Fitting a minibinder to a bacterial VOC domain protein

An arginine stands out on one loop of our target, a bacterial VOC domain-containing protein. Its side chain offers a binder a positive charge, hydrogen bond donors and a long stem to lean against. We start from a 91-residue minibinder and try each set of mutations on the best design so far. Every structure and binding outcome here comes from computation, with no experiment behind it.

Target sequence: MPGRPFLSAFGAIGAIDYTVILLRDMVAMRRFYEDVLHFPLSRELSSNWIEYRIGPNTLVLARPSRVAGDRPTPEGSASLQLAFKVSPADVDQCAEELVAKGIALVEPPTDQPFGHRTQFFRDPDGNLLEVFAEI

Starting binder: MNAEELAEEMVEKFADFVKENVEGLTDRKFKDFLSDNFDMDDVKDWQLNINHHGRIELYAEVEYDGKIVEFALVFNKDGELRSYDVEIREA

Computed backbone of the complex, before any changes:
């Protein structure tokens, strides 16, 4: 495998492929991801498993499995954030669109010392989302 | 029949339902199956999950004869039952 350390089989992992949000509110979350963010619906495997294709990756909205005894992340907890990379001009344009739709920004577009332009907001379940660009 | 006998009967019915419907299984079909077997007022919760590998999970929580009967069943992508659990407790 090119560029892969020979010390671990886990070095063969080339990407995060599926990301699954175990959500609290499917109706509000679908409305947000589809109607506010305009993410393209790829598949609906059941009303409890909704897939969006984001570039080469899949973002999933899923109701926690009652069979597995899964629970959503408790409200107010922070264990995972998502960051979506765009062009520098799109950082500001996405932020303007969110504000125009009544979405409060956690942080407005800001040039960071590590060479990114970043802005942050939350989905209806309270997950922290970032739209950013390398600058 | 009592809750234990219901549980045994319904596991077989769940398995048959999934096997017969694995191609095109939907929430509507599962809900219709539940309504054919129970008064829906007694079905307190239900869930169909299908993941990207085709694993199928059926969950139903039903009030019956003063008890709560919880069904949790797992099937492979071909609709074959792989495991199940049924819990019966006082309502």
């Amino acid at each position: 495998m090119p560029g892969r350390p020979f010390l671990s089989a886990f070095g063969a992992i080339g990407a995060i492929d599926y990301t699954v949000i175990l959500l609290r509110d499917m109706v509000a979350m679908r409305r947000f991801y589809e109607d506010v963010l305009h993410f393209p619906l790829s598949r609906e495997l059941s009303s409890n498993w909704i897939e969006y294709r984001i570039g080469p990756n899949t973002l999933v909205l899923a109701r926690p499995s009652r069979v597995a005894g899964d629970r959503p992340t408790p409200e107010g907890s922070a264990s995972l954030q998502l960051a979506f990379k765009v062009s520098p001009a799109d950082v500001d344009q996405c932020a303007e669109e969110l504000v125009a739709k009544g979405i409060a920004l956690v942080e407005p577009p800001t040039d960071q010392p590590f060479g990114h332009r970043t802005q942050f907001f939350r989905d209806p379940d309270g997950n922290l989302l970032e739209v950013f660009a390398e600058i | 029949m009592n809750a234990e006998e219901l549980a045994e009967e319904m596991v077989e019915k769940f398995a048959d339902f999934v096997k017969e419907n694995v191609e095109g299984l939907t929430d509507r079909k599962f809900k219709d199956f539940l309504s054919d077997n129970f008064d829906m007022d007694d079905v307190k919760d239900w869930q169909l999950n299908i993941n990207h590998h085709g694993r199928i999970e059926l969950y139903a929580e039903v009030e019956y004869d003063g008890k709560i009967v919880e069904f949790a069943l797992v099937f492979n992508k071909d609709g074959e039952l792989r495991s199940y659990d049924v819990e019966i407790r006082e309502a």

That arginine is the target's Arg66. In the starting model, the binder's Asp45, Glu61 and Glu70 form salt bridges with it, while Gln47 and Tyr59 lie against it. The binder's first strand runs along the target's Leu45, Ser46 and Asn48, with Leu48 making backbone hydrogen bonds. Just beyond, the binder's His52 meets the target's Tyr18 and Trp49. All mutations are in the binder.

Round 1. D45W/N51F computes as strongly negative for binding. The binder's Asp45 had paired with the target's Arg66, and Asn51 had rested against the target's Trp49. The variant finds no reliable placement. Losing a charge partner while adding bulky rings could explain that, but neither mutation can be singled out, and we keep the starting design.

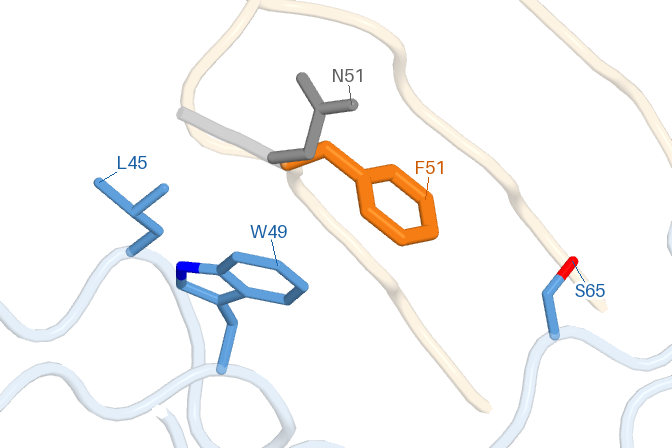
N51F near the target's Leu45, Trp49 and Ser65, with the old side chain gray, the new one orange and target residues blue. Only one of the repeated predictions is pictured each time, with dashes for its possible hydrogen bonds; the text goes by what most predictions agree on, which may be fewer bonds.

Round 2. The Y59F variant is predicted to keep about the same affinity. Removing the hydroxyl costs a hydrogen bond to the target's Arg66, but the ring stays against it. Elsewhere, the binder's Gln47 reaches the target's Arg63 and Glu70 loses its salt bridge. The hydroxyl seems dispensable, though with no gain, Tyr59 stays.

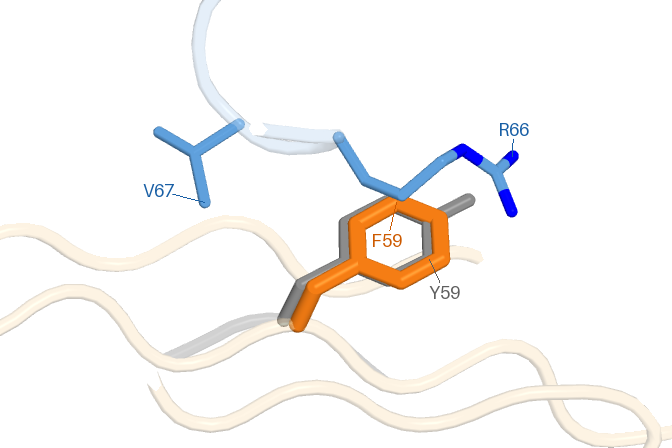
Y59F beside the target's Arg66 and Val67.

Round 3. When N49M is applied, the model expects binding to strengthen. The binder's Asn49 only grazed the target's Ser46, Asn48 and Ser65, whereas methionine settles against Asn48 and Trp49. A longer, flexible, nonpolar side chain probably fills this space better, even though the binder's Glu70 loses its salt bridge. This becomes the best design so far.

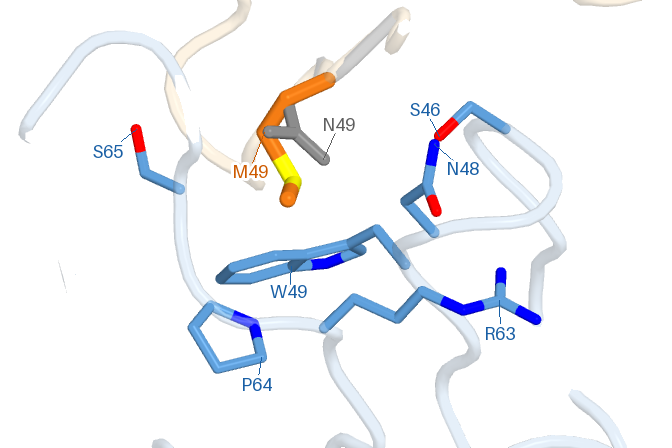
N49M among the target's Ser46, Asn48, Trp49 and Ser65.

Round 4. Basically, Q47S/N51I/E57F pushes predicted binding sharply downward. The binder's Gln47 had hydrogen bonded to the backbone of the target's Pro64 and Arg66, Glu57 to Ser65, and Asn51 had touched Trp49. No convincing complex emerges. Serine may be too short and phenylalanine cannot make glutamate's bond, but the causes are tangled, and the set is dropped.

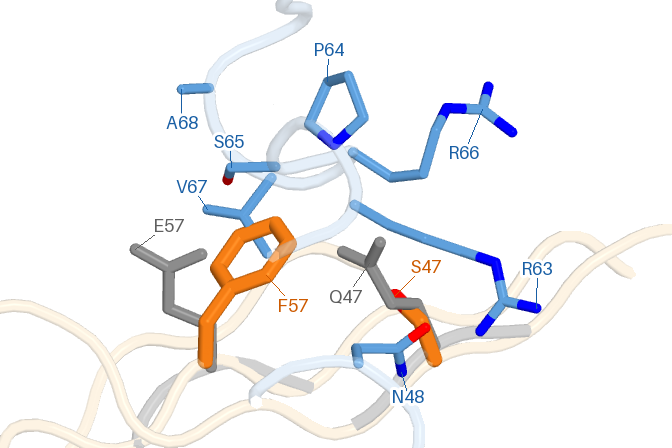
Q47S and E57F laid onto the earlier design's pose, by the target's Pro64, Ser65, Arg66 and Val67.

Round 5. For L25M/D27M/E57M, the computed outcome is heavily negative, with no trustworthy binding position. The binder's Leu25 had little contact to lose, but Asp27 had hydrogen bonded to the target's Ser47 and Glu57 to Ser65. Methionine is a poor partner for serine hydroxyls, which may be why it fares badly here. We keep none of these.

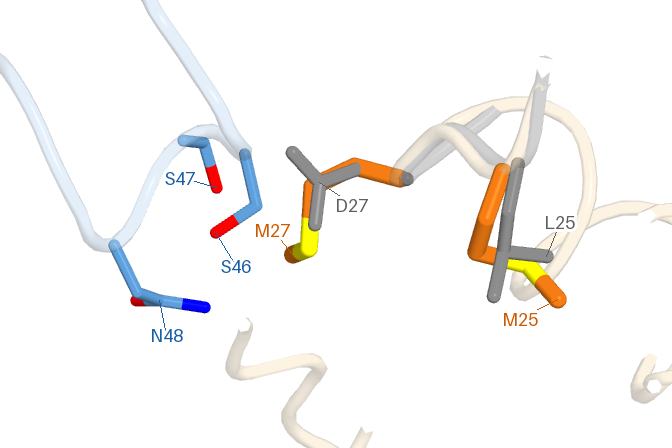
D27M and L25M laid onto the earlier design's pose, near the target's Ser46, Ser47 and Asn48.

Round 6. The Q47Y/E70R variant is expected to lose affinity. The binder's Tyr47 lies against the target's Arg63 and Arg66 and still bonds to the Arg66 backbone, but glutamine's bond to Pro64 is gone. The binder's Arg70 finds no lasting partner, and Tyr59 loses its hydrogen bond. New contacts, including a salt bridge from Asp45 to the target's Arg63, apparently fail to compensate, so the pair is set aside.

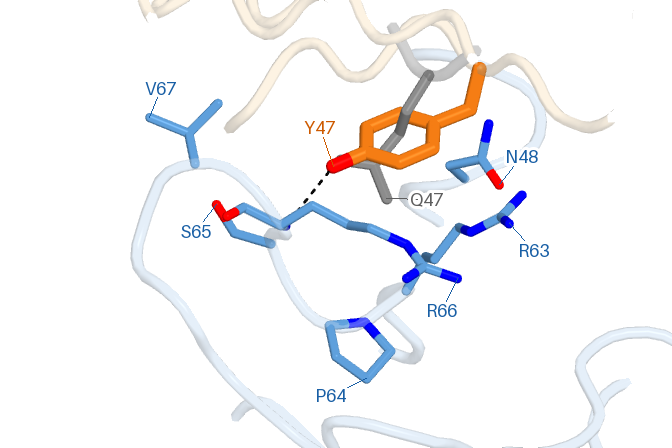
Q47Y beside the target's Arg63, Pro64 and Arg66.

Round 7. With Q47V applied, binding should weaken in the model. Valine touches the target's Asn48 and Arg63, but its side chain cannot hydrogen bond to the backbone of Pro64 or Arg66. The binder's Asp45 and Met49 both pick up Arg63, to no net benefit. This lone mutation suggests that glutamine's reach and amide matter, and Gln47 stays.

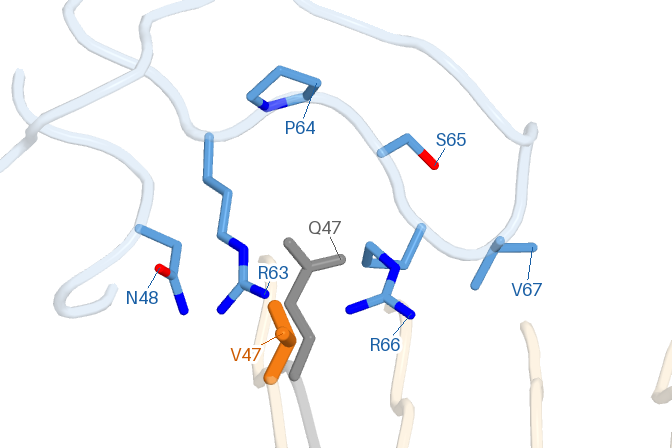
Q47V near the target's Asn48, Arg63, Pro64 and Arg66.

Round 8. D27E/D45N/M49Q drives predicted binding far down. The binder's Glu27 bonds to the target's Ser47 and Asn48 but loses the Ser47 backbone. Neutral Asn45 gives up the salt bridge to Arg66. Gln49 still touches the target's Trp49 and adds backbone bonds to Asn48 and Arg63. The new hydrogen bonds may be poor payment for a lost charge pair and a nonpolar side chain, and the variant is discarded.

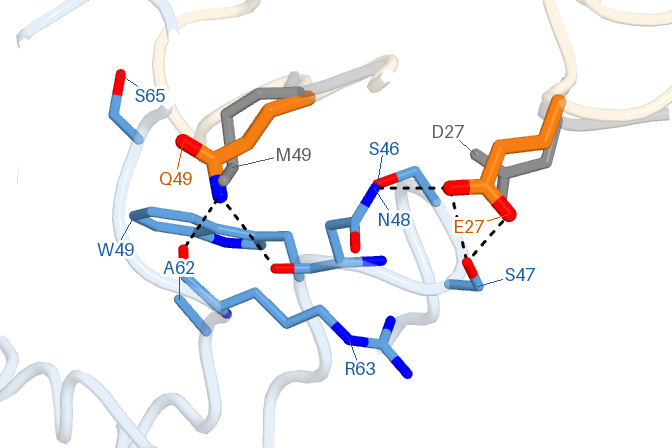
M49Q and D27E around the target's Ser46, Ser47, Asn48, Trp49 and Arg63.

Round 9. E57S/Y59Q computes as very unfavorable for binding, and its placement is uncertain. The binder's Glu57 had spanned the target's Ser65 and Val67, while Tyr59 lay against Arg66. Shortening one and removing the other's ring plausibly leaves that loop unsupported. Both original residues stay.

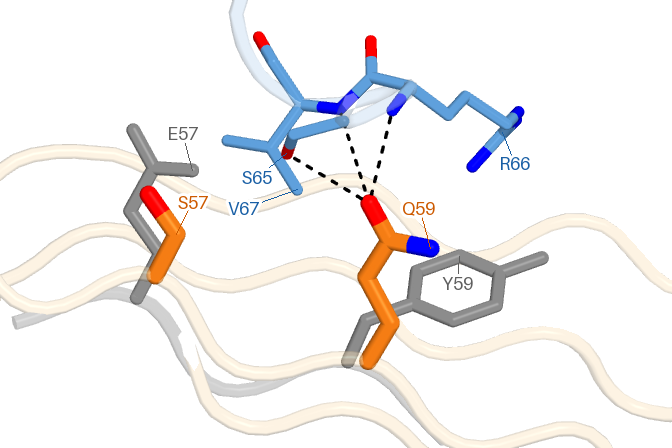
Y59Q and E57S by the target's Ser65, Arg66 and Val67.

Round 10. The N51V/H52E/Y59E variant is predicted to lose much of its affinity, and yields no dependable complex. It removes the binder's rings from beside the target's Tyr18 and Trp49 and from beside Arg66, and alters Asn51 too. Glutamate at 52 might also clash electrostatically with the target's nearby Glu51. We cannot separate these effects, and nothing carries forward.

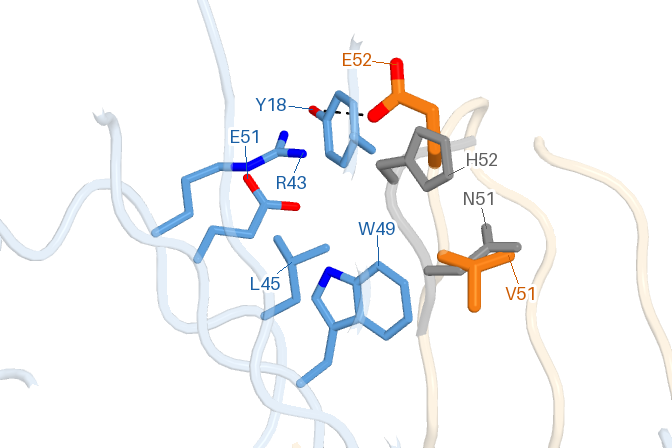
H52E and N51V near the target's Tyr18, Arg43, Trp49 and Glu51.

Round 11. When D45E is applied, modelled binding persists about unchanged. Glutamate keeps the salt bridge to the target's Arg66, and its longer side chain also rests against it. Charge seems to matter more than length here. We stay with Asp45.

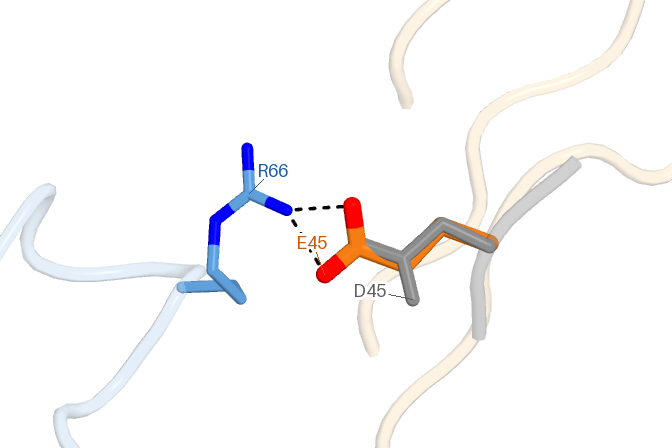
D45E facing the target's Arg66.

Round 12. Basically, D27Q/D45E/I50Y nudges nothing into a better fit, and predicted binding plainly falls. The binder's Gln27 loses hold of the target's Ser47, and Tyr50 trades contact with Leu45 for a backbone bond to Ser46. The binder's Leu48 loses its backbone bonds, and Met49 leaves the target's Trp49, suggesting the strand has shifted. Glu45 adds a salt bridge to the target's Arg71 and was harmless alone, so suspicion falls on the other two. The set is dropped.

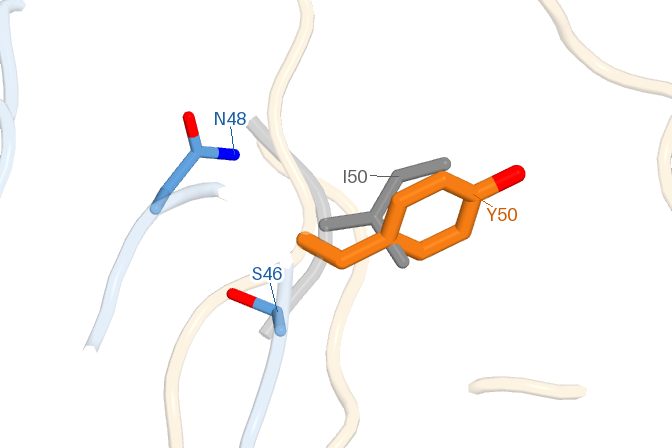
I50Y near the target's Ser46 and Asn48, with the old binder laid onto the new pose.

Round 13. For Y59P, the computed effect on binding is strongly negative. Proline still touches the target's Arg66, but the hydrogen bond goes. The binder's Gln47 also loses its bonds to the loop backbone, and Met49 parts from the target's Trp49. Proline lacks the backbone NH that strands use to pair, so it probably distorts the binder's sheet. Tyr59 remains.

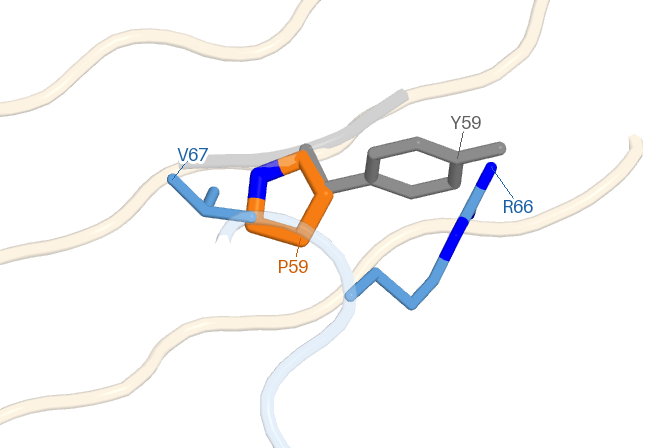
Y59P beside the target's Arg66 and Val67.

Round 14. The R28E/Y59F/A72K variant is expected to gain affinity. The binder's residue 28 has no stable target contact before or after, Phe59 keeps a ring against the target's Arg66, and Lys72 touches Val67 as alanine did. Y59F alone was neutral in an earlier design, and the contacts do not explain this gain. All three mutations enter the best design so far.

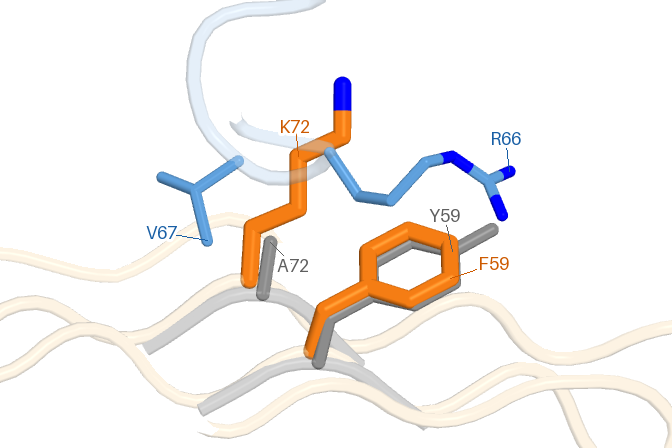
Y59F and A72K by the target's Arg66 and Val67.

Round 15. With D85E applied, predicted binding holds about steady. Neither acid makes lasting contact with the target from the binder's fourth strand, so little change is unsurprising. Asp85 stays.

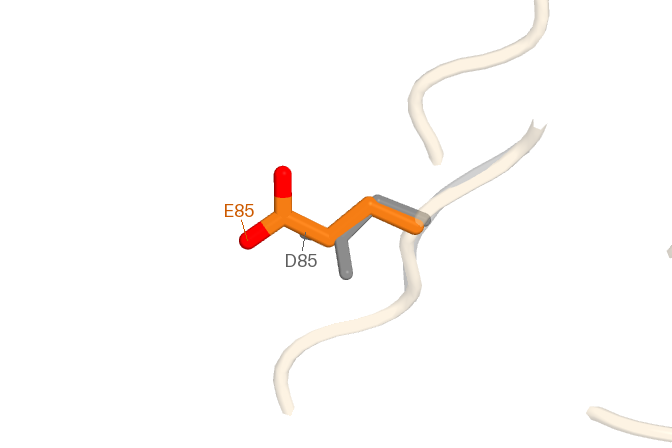
D85E, with no target residue close enough to be drawn.

Round 16. I50Q/F59Q sends modelled binding steeply downward. The binder's Gln50 replaces isoleucine's nonpolar contact with the target's Leu45 with a hydrogen bond to its backbone. Gln59 still touches Arg66, and Lys72 gains a bond to that arginine's backbone. These polar links seem a weak substitute for buried hydrophobic surface, and both mutations are dropped.

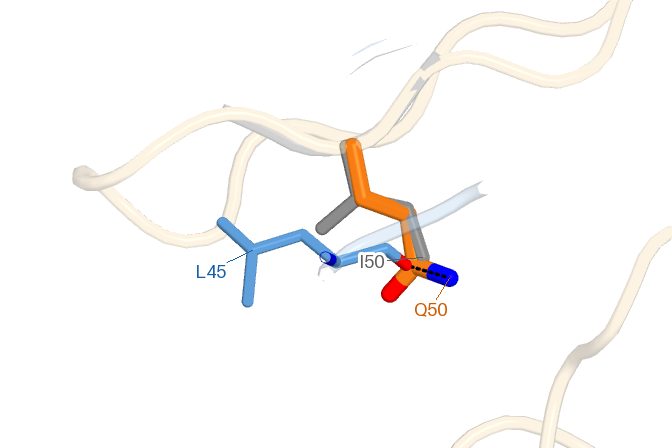
I50Q next to the target's Leu45.

Round 17. I50V/E61A computes as negative for binding. The binder's Val50 still meets the target's Leu45, but Leu48 no longer nestles against Ser46. Ala61 removes an acid that by now only brushed Arg66. A looser strand or weaker long-range attraction could be responsible, and we keep Ile50 and Glu61.

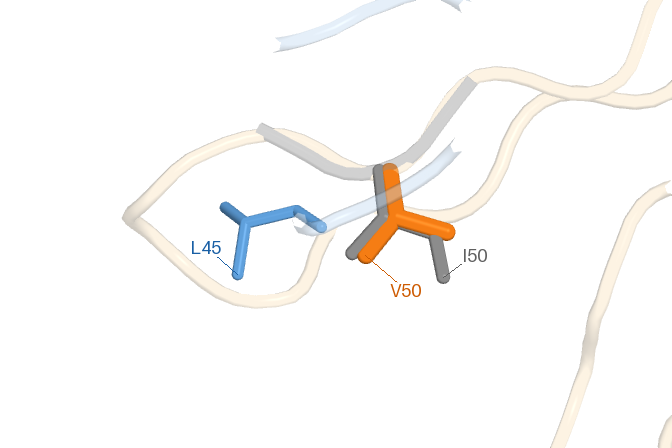
I50V against the target's Leu45.

Round 18. The F59H/E70K variant is predicted to lose a great deal of affinity, and the model cannot place it with confidence. The binder's Phe59 had rested against the target's Arg66, while Glu70 had no stable contact. A smaller, more polar ring and an added positive charge may both suit that arginine poorly. Neither is kept.

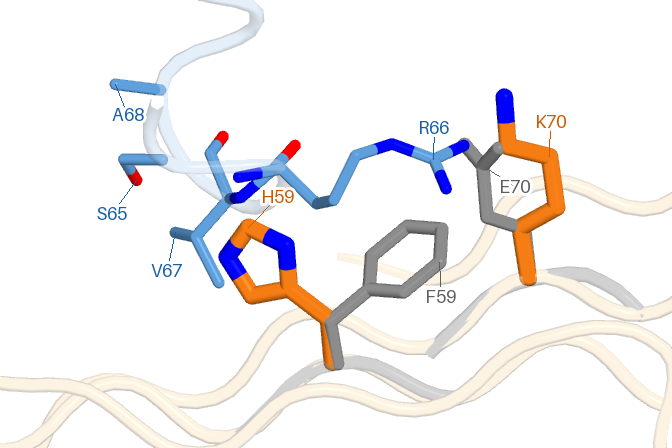
F59H and E70K laid onto the earlier design's pose, near the target's Ser65, Arg66 and Val67.

Round 19. When F59W/L73W is applied, binding is predicted to strengthen. The binder's Trp59 reaches both Arg66 and Val67 on the target, where phenylalanine met only Arg66. Residue 73 just skims Val67 before and after. The broader ring at 59 is a plausible source of the gain, although it is never tested alone. Both mutations are carried forward.

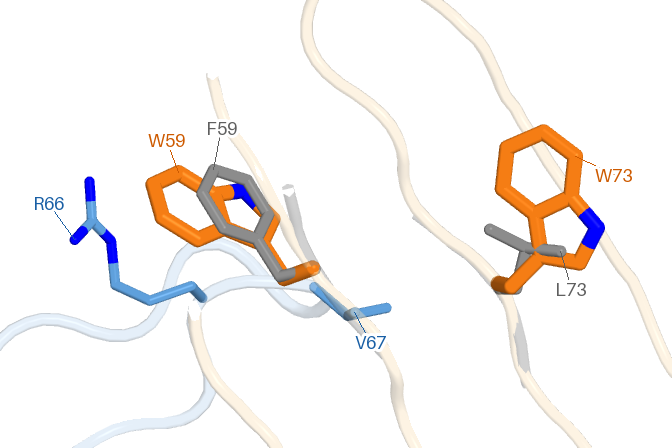
F59W and L73W by the target's Arg66 and Val67.

That design is the best overall. It differs from the start by R28E/N49M/Y59W/A72K/L73W, and is predicted to bind far better, with a confidently modelled interface.

Final binder: MNAEELAEEMVEKFADFVKENVEGLTDEKFKDFLSDNFDMDDVKDWQLMINHHGRIELWAEVEYDGKIVEFKWVFNKDGELRSYDVEIREA

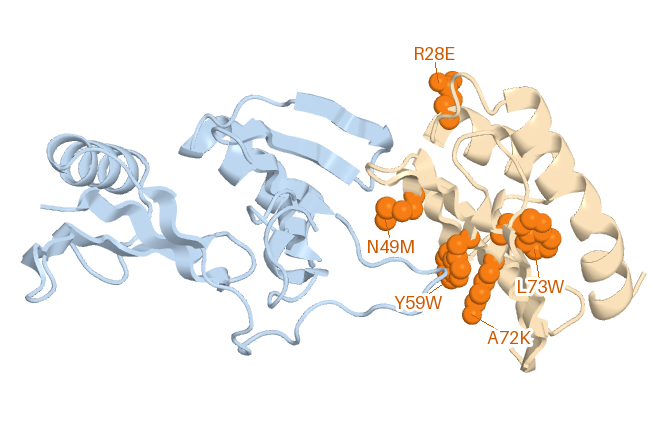
The final complex, with the target pale blue, the binder pale orange and side chains that differ from the start as orange spheres.

So what does this target want? Around its Arg66 loop, the predictions favor an acid at binder position 45, glutamine at 47 to bond with the loop backbone, and a large, mostly hydrophobic ring at 59, where the best design has tryptophan. Along the binder's first strand, they favor Leu48's backbone pairing, methionine at 49 against the target's Asn48 and Trp49, and isoleucine at 50 against Leu45.

The best design also retains Asp27 for the target's Ser47, Glu57 for Ser65, and Asn51 and His52 by Trp49, with Lys72 touching Val67. These positions are only ever mutated in groups, so their individual worth is less certain.

The predictions argue against proline at binder position 59 and valine at 47. More tentatively, they warn against removing acids near the target's Arg66, putting nonpolar residues opposite its serines, or trading the binder's hydrophobic contacts for extra hydrogen bonds.